Designing a nanobody against a bacterial plasmid maintenance system killer protein

How does a binder cover oily side chains when charged ones sit right beside them? Burying hydrocarbon is generally favorable, but taking water away from a charge is costly unless a partner replaces it. This site on a bacterial plasmid maintenance system killer protein poses both problems, mixing isoleucine and leucine with arginine, lysine and glutamate. The structures and outcomes here are computed rather than measured, so experiments could show something different.

The target sequence is MIVSFNGKIVKDIWETNSSKSLPKELWIRSKALLTIMHSTSELNDLKIKGESPNIRLHKLKGDRKKYWSVTIKLPWAITFQFRNGEFSQVKIENYHRG

The starting nanobody sequence is QVQLQESGGGLVQPGGSLRLSCAASGFTFSKYIMYWVRQAPEKGLEWVSVILPPGGISYYADSVKGRFTVSRDNAKNTLYLQMNSLKPEDAAQYYCAKDDADSYDDPLDVRGQGTQVTVSS

Co-folded model of the target and the binder:
Amino acid sequence: MIVSFNGKIVKDIWETNSSKSLPKELWIRSKALLTIMHSTSELNDLKIKGESPNIRLHKLKGDRKKYWSVTIKLPWAITFQFRNGEFSQVKIENYHRG
Amino acid sequence: QVQLQESGGGLVQPGGSLRLSCAASGFTFSKYIMYWVRQAPEKGLEWVSVILPPGGISYYADSVKGRFTVSRDNAKNTLYLQMNSLKPEDAAQYYCAKDDADSYDDPLDVRGQGTQVTVSS
């Protein structure tokens, strides 16, 4: 379940299915990924068996080692913290390398 | 070549049911996230549902949750959408789409020609 968002892009996608700052072709995938995150309390639901080429769930390193990432389409990702079944600080950002 | 072909649309009355099918070929169907999306006249594409590989885990837009069920048969390379309790706002062209974050301009660009669902009120 998502309990908090960080930034306007992710809020606009969540609330209106659109964003002026995110490429239009990424809106549907972004909304779908957010909906998966909101509908689950298990991080492994983002970690598809058979290593789906599409999500790439991984933990970030260095300054952001409390954060996870799933890929929308490079360089765009959803980053978040996960604890006790809750996704927090959920952000859509242009991001490379953990 | 990746091909998707939707079928099973039609005209129904409010409260009616339809089952859509999507025949897939040209890729390893069982490894991919698959979507149902729809487009009403003068509207953009709207996400309807997603089903994760290999199946058994699915999610829905709030507007269809509890009324629609997505499923897949990986042996037949076929995606399904069971639509119950149809409403006038469900009328749209329905498309299945293959998730593809690594190629093309649009990660949902690979989709079929669609199948029309019309709900008379």
């Amino acid at each position: 379940m998502i309990v908090s968002f960080n930034g306007k892009i992710v809020k606009d996608i969540w609330e209106t299915n659109s964003s002026k700052s995110l490429p239009k072709e990424l809106w549907i995938r972004s909304k779908a990924l957010l909906t998966i995150m909101h509908s689950t309390s298990e991080l492994n639901d983002l970690k598809i068996k058979g290593e789906s080429p599409n999500i790439r769930l991984h933990k970030l390193k260095g300054d952001r080692k409390k954060y996870w990432s799933v890929t929308i389409k490079l360089p765009w990702a959803i980053t978040f913290q996960f604890r006790n079944g809750e996704f927090s600080q959920v952000k859509i950002e242009n991001y490379h390398r953990g | 070549q990746v091909q998707l072909q939707e079928s099973g649309g039609g005209l129904v009355q409010p409260g009616g049911s339809l089952r859509l099918s999507c025949a897939a070929s040209g890729f390893t169907f069982s490894k991919y996230i698959m979507y149902w999306v729809r487009q009403a006249p003068e509207k953009g594409l709207e996400w309807v549902s997603v089903i994760l590989p290999p199946g058994g885990i699915s999610y829905y837009a709030d507007s269809v949750k509890g009324r629609f069920t997505v499923s897949r048969d990986n042996a037949k390379n076929t995606l399904y959408l069971q639509m119950n309790s149809l409403k006038p706002e469900d009328a749209a062209q329905y498309y299945c789409a293959k998730d593809d974050a690594d190629s093309y301009d649009d990660p949902l660009d690979v989709r079929g020609q669609g199948t029309q669902v019309t709900v008379s009120s």

Numbering runs sequentially along each chain, without an antibody scheme. CDR1, CDR2 and CDR3 are the nanobody's variable loops. Each step mutates the reference, meaning the best binder so far, initially the starting nanobody.

The first step changes D to N at position 99 and P to E at position 107, both in CDR3. D99 forms a salt bridge with target R29 and a hydrogen bond with N54, while P107 rests against target E25, L26 and R29. Is the variant predicted to bind worse? Yes, worse. It has no reliable placement on the target. Losing one charge pair or adding an acid near target E25 could each be responsible.

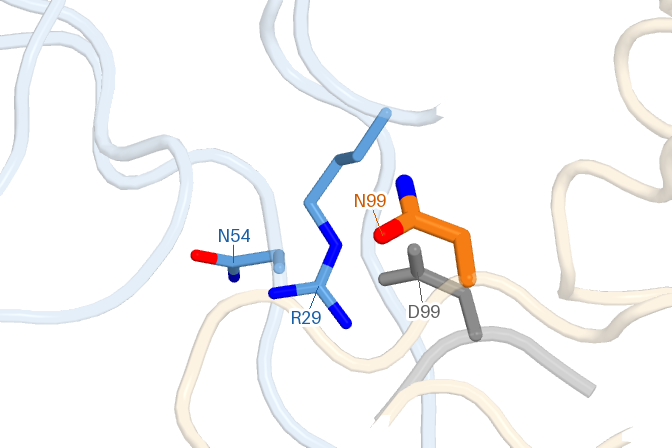
D to N at position 99 beside target R29 and N54, with the old side chain gray, the new one orange and the target residues blue. Throughout, dashed lines are the polar contacts of just the one model drawn; the text follows the consensus of the predictions, so the two can differ.

Next come Y to T at position 35 in CDR1 and Y to L at position 59 in CDR2. Y35 hydrogen-bonds to target R29, and Y59 lies against target I36 and S39. Is it true that variant and reference are expected to bind about equally? False; the variant is predicted to bind worse. Its geometry is uncertain, though the shorter side chains may fail to reach their partners.

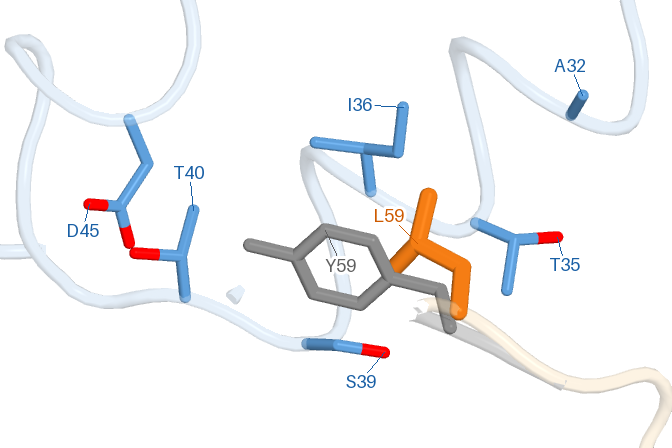
Y to L at position 59, laid onto the reference pose, near target T35, I36 and S39.

Take Y to F at position 59 alone, removing the hydroxyl from the ring that meets target I36 and S39. Would this give a better predicted binder? No, an equivalent one, so Y59 stays. F59 keeps both contacts, although binder V37 loses touch with target I28. The hydroxyl appears dispensable.

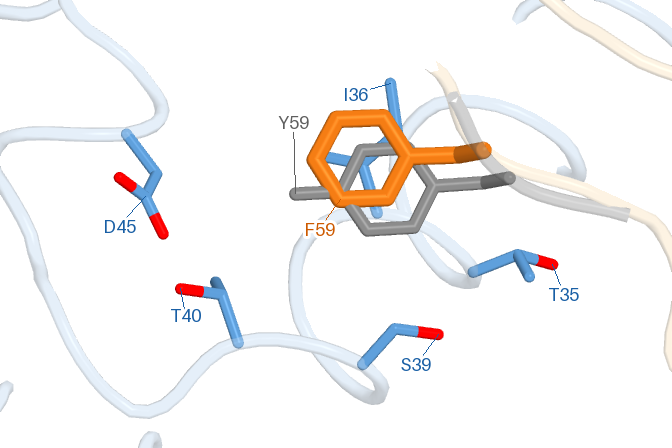
Y to F at position 59, with target T35, I36, S39, T40 and D45.

Now change Y to K at position 104 and D to G at position 105. Both original CDR3 residues make backbone hydrogen bonds with target K73. Is modelled binding going to be worse? No, better, and this variant becomes the reference. G105 keeps its bond, while K104 only grazes K73. Glycine may let the loop bend more comfortably, but the two effects cannot be separated.

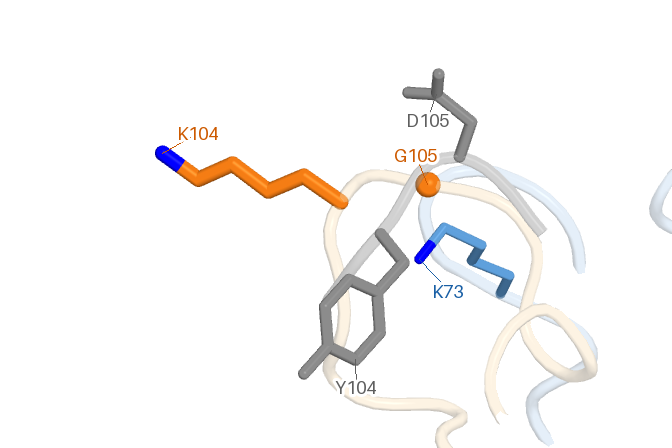
Y to K at position 104 and D to G at position 105, beside target K73.

The next step pairs Y to L at position 59 with D to L at position 99. Y59 covers target T35, I36 and S39, and D99 pairs with target R29. True or false: predicted binding stays about the same? False; it is worse. No dependable structure emerges, but leucine cannot balance the arginine's charge, which is one plausible cost.

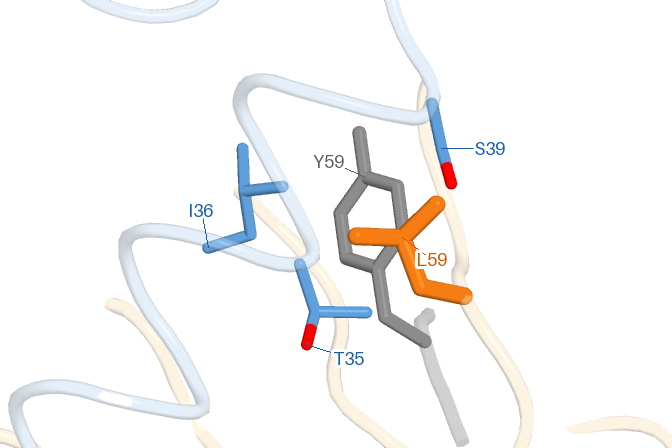
Y to L at position 59, with target T35, I36 and S39.

Combine D to L at position 99 with I to V at position 33 instead. D99 is target R29's partner, and I33 in CDR1 leans on target I48. Would ordering this variant give a better binder? No, the prediction is a far worse one, with no settled pose. Trimming a hydrophobic contact may compound the loss of the salt bridge.

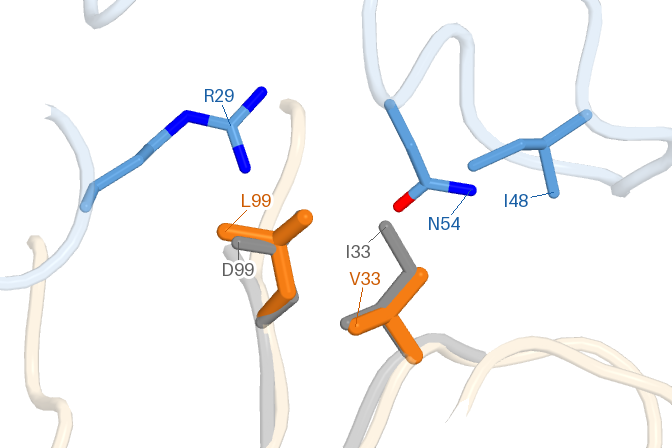
D to L at position 99 and I to V at position 33, laid onto the reference pose, with target R29, I48 and N54.

In CDR3, change D to R at position 106 and P to L at position 107. D106 touches target E25, and P107 nestles among target L26, R29 and K73. Is the variant expected to bind worse? Yes, worse. Its contacts cannot be assigned reliably. Arginine might seem to suit E25, but its bulk or the loss of proline's rigid ring could distort the loop.

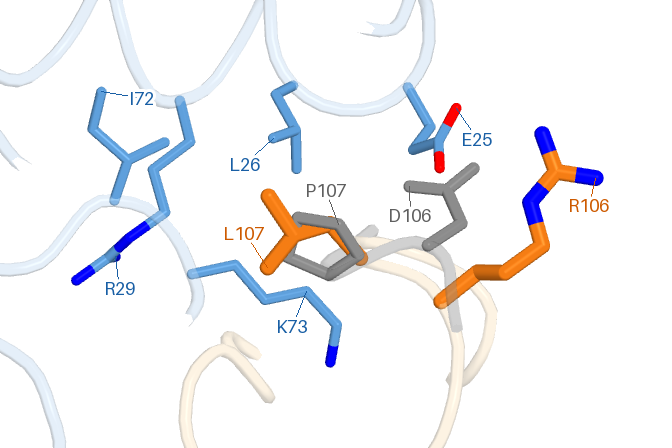
D to R at position 106 and P to L at position 107, near target E25, L26, R29 and K73.

Consider I to Q at position 33 with S to E at position 103. I33 contacts target I48, while S103 in CDR3 makes a backbone hydrogen bond with target K73. Is it true that variant and reference bind about equally in the prediction? False; the variant binds worse. Its placement is unresolved. A polar amide may suit I48 poorly, though the glutamate could also contribute.

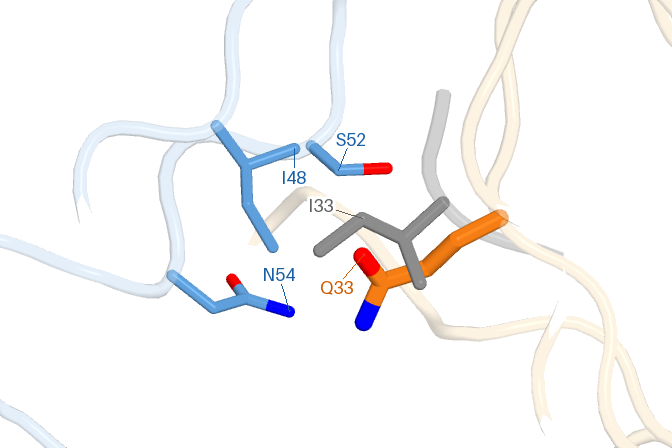
I to Q at position 33, with target I48, S52 and N54.

Now try I to M at position 33 and D to V at position 102. I33 meets target I48, whereas D102 in CDR3 has no steady partner. Would these give a better predicted binder? Yes, a better one, and both carry forward. M33 touches target I48 and S52, with a backbone hydrogen bond to S52, and V102 meets target N54. Binder K31 also gains a backbone-to-backbone hydrogen bond with target E51. Flexible methionine may fit this target loop well, although either mutation could explain the gain.

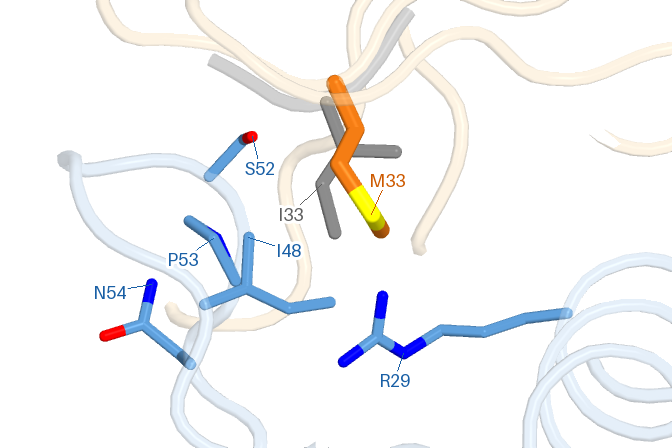
I to M at position 33, near target I48, S52 and N54.

The following step is Y to R at position 35, where the tyrosine now only brushes target I28, R29 and A32. Is predicted binding going to be worse? Yes, far worse. No trustworthy pose results. A positive charge beside R29 and a hydrophobic patch is the likely trouble, so even light contact can come with strict chemical limits.

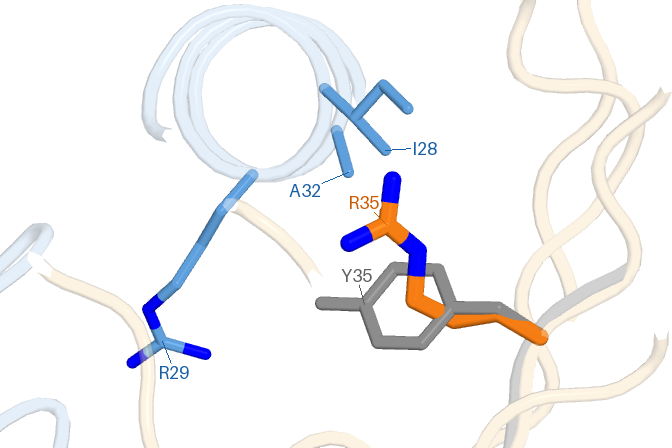
Y to R at position 35, laid onto the reference pose, with target I28, R29 and A32.

Change K to T at position 31 in CDR1. This lysine rests on target E51 and makes backbone-to-backbone hydrogen bonds with E51 and S52. True or false: computed binding is about equal? True, and the reference stands. T31 keeps the contact and the bond with E51, though not the bond with S52. Backbone interactions probably make the side chain less important here.

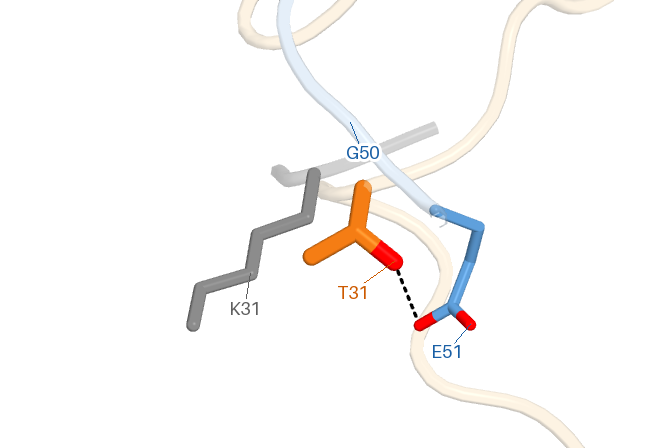
K to T at position 31, beside target G50 and E51.

Take D to N at position 99 by itself, at the salt bridge with target R29. Would ordering it give a better binder? No, a far worse one is predicted, without a reliable pose. Asparagine is nearly the same size and shape as aspartate, so the missing negative charge is the likeliest cause.

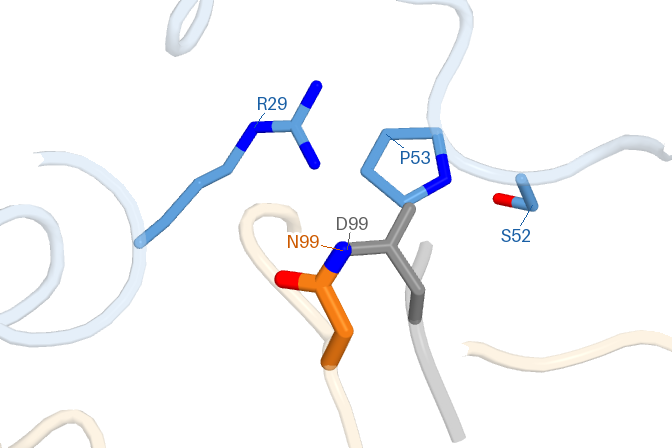
D to N at position 99, with target R29, S52 and P53.

Next are V to D at position 102, restoring the starting residue, and D to G at position 106. V102 touches target N54, and D106 lies against target E25. Is the variant predicted to bind worse? No, better, and it becomes the reference. D102 skims target K73, and G106 skims E25 and K73. Binder K31 gains a salt bridge with target E51, while the backbone bond from binder G105 to K73 gives way to one from A101. Removing an acid beside E25 may relieve repulsion, though this step does not isolate that effect.

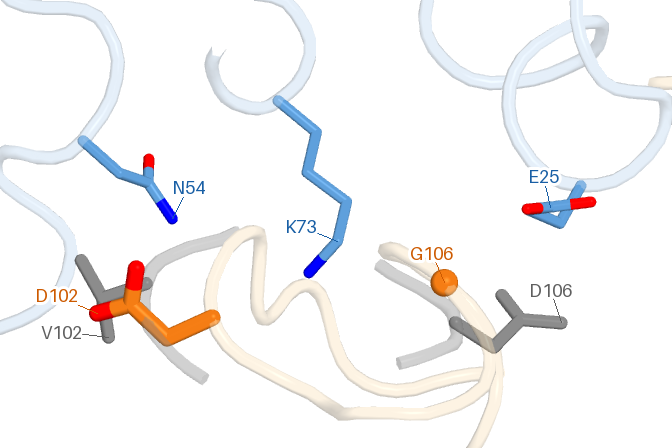
V to D at position 102 and D to G at position 106, with target E25, N54 and K73.

In CDR2, change I to N at position 57, which has no consistent target contact. Is it true that predicted binding stays about equal? False; the variant is better and becomes the reference. N57 just reaches target D45, and binder A101 loses its bond to target K73. These contacts do not explain the gain.

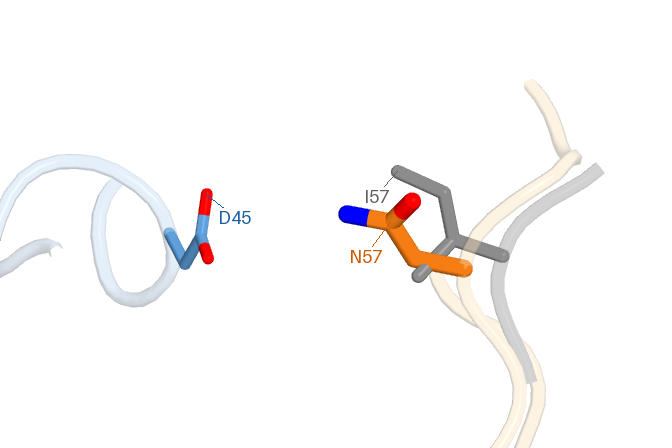
I to N at position 57, beside target D45.

Consider D to T at position 99 with S to Y at position 103. D99 pairs with target R29 and hydrogen-bonds to N54, and S103 has its backbone bond with target K73. Would these give a better modelled binder? No, a far worse one, whose placement is uncertain. Losing the charge at position 99 could be enough, leaving the tyrosine's role unknown.

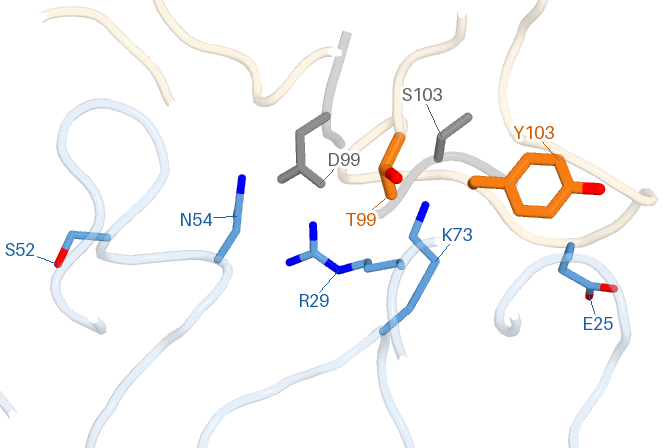
D to T at position 99 and S to Y at position 103, near target R29, N54 and K73.

Now change Y to H at position 32 in CDR1 and L to P at position 108 in CDR3. Y32 lies along target E51 and S52, and L108 covers target I28 and R29. Is the variant expected to bind worse? Yes, far worse. H32 keeps only a faint hold on its partners, and P108 meets target E25 instead. Binder Y35 gains target A32, but binder W47, D102 and P107 lose target I28, R56 and L26, respectively. Poorer hydrophobic coverage is a plausible cause, with either mutation potentially contributing.

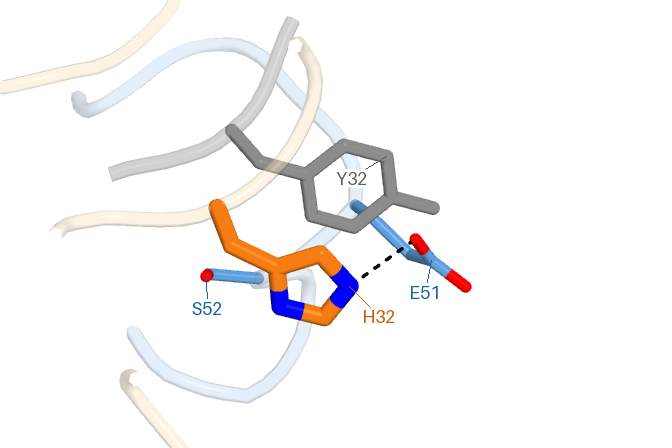
Y to H at position 32, with target E51 and S52.

Try S to D at position 103 and K to G at position 104. S103 has a backbone bond with target K73, which K104 touches lightly. True or false: the two designs are predicted to bind about equally? False; the variant is worse. D103 grazes target N54, and G104 makes glancing contact with target R29, R56, T71 and I72. Binder D102 loses its salt bridge with target R56, while binder K31 and P107 leave target G50 and L26. The loop seems to trade defined interactions for loose ones.

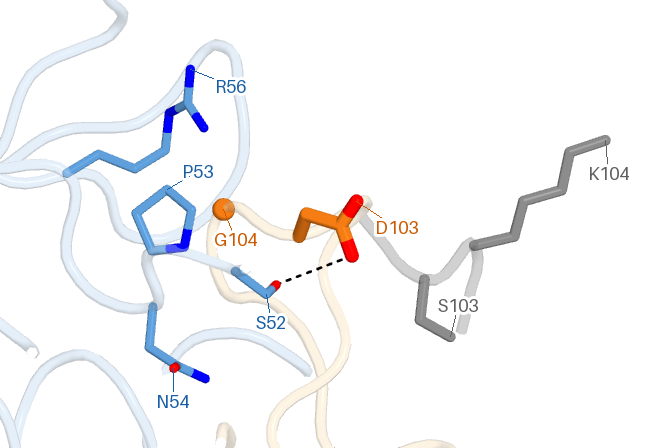
S to D at position 103 and K to G at position 104, with the old binder laid onto the new pose, near target S52, P53, N54 and R56.

Another step pairs Y to L at position 59 with D to Q at position 99. Y59 rests on target I36 and S39, and D99 engages target R29 and N54. Would ordering this give a better predicted binder? No, a far worse one. Its contacts are unresolved, but glutamine, like every replacement tried at position 99, lacks the charge that probably holds R29.

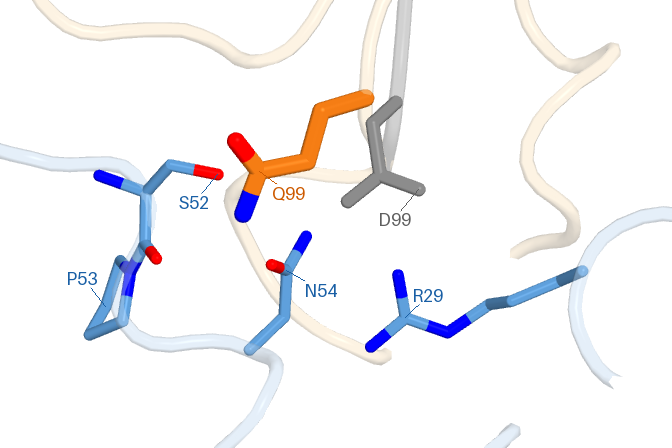
D to Q at position 99, laid onto the reference pose, with target R29, S52, P53 and N54.

Take P to E at position 107 alone, where proline sits against target L26, R29 and K73. Is computed binding going to be worse? Yes, worse. E107 forms a salt bridge with K73 but lies close to the like charge of target E25. Binder K104 and G106 gain backbone bonds with target L74 and I72, while binder Y35, D102 and S103 lose their interactions with target I28, R56 and K73. The new bonds apparently do not repay the repulsion and rearrangement.

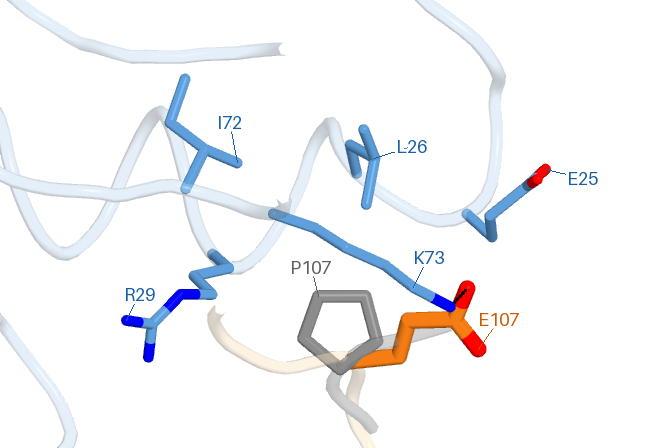
P to E at position 107, with target E25, L26, R29, I72 and K73.

The best design overall is the reference established by I to N at position 57. It differs from the start by M33, N57, K104, G105 and G106, and is predicted to bind far better, with a confidently modelled interface.

Its sequence is QVQLQESGGGLVQPGGSLRLSCAASGFTFSKYMMYWVRQAPEKGLEWVSVILPPGGNSYYADSVKGRFTVSRDNAKNTLYLQMNSLKPEDAAQYYCAKDDADSKGGPLDVRGQGTQVTVSS

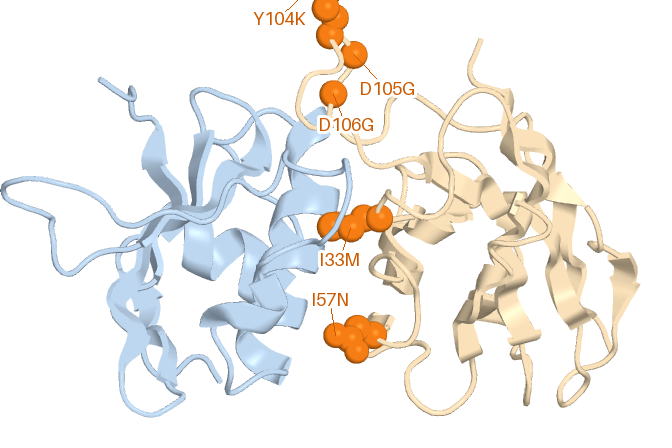
The whole final complex, with the target pale blue, the binder pale orange and side chains that differ from the start as orange spheres.

What does this target want from a binder? The predictions most clearly favor aspartate at binder position 99, facing target R29 and N54. Around it they favor hydrophobic coverage: binder Y35, V37, L45, W47 and L108 gather on target I28, binder M33, L52 and P53 cover target I48, and binder P107 meets target L26. At binder position 59, tyrosine and phenylalanine serve about equally against target I36.

Among the polar contacts, binder D102 pairs with target R56, and binder K31 pairs with target E51, though threonine serves equally at position 31 in an earlier reference. The favored CDR3 holds target K73 through a backbone bond from S103 and has glycines at positions 105 and 106, each introduced alongside another mutation. Asparagine is preferred to isoleucine at position 57. The predictions argue against neutralizing position 99, putting arginine at position 35 or putting glutamate at position 107, and, on the evidence of paired mutations only, against leucine at position 59 and proline at position 108.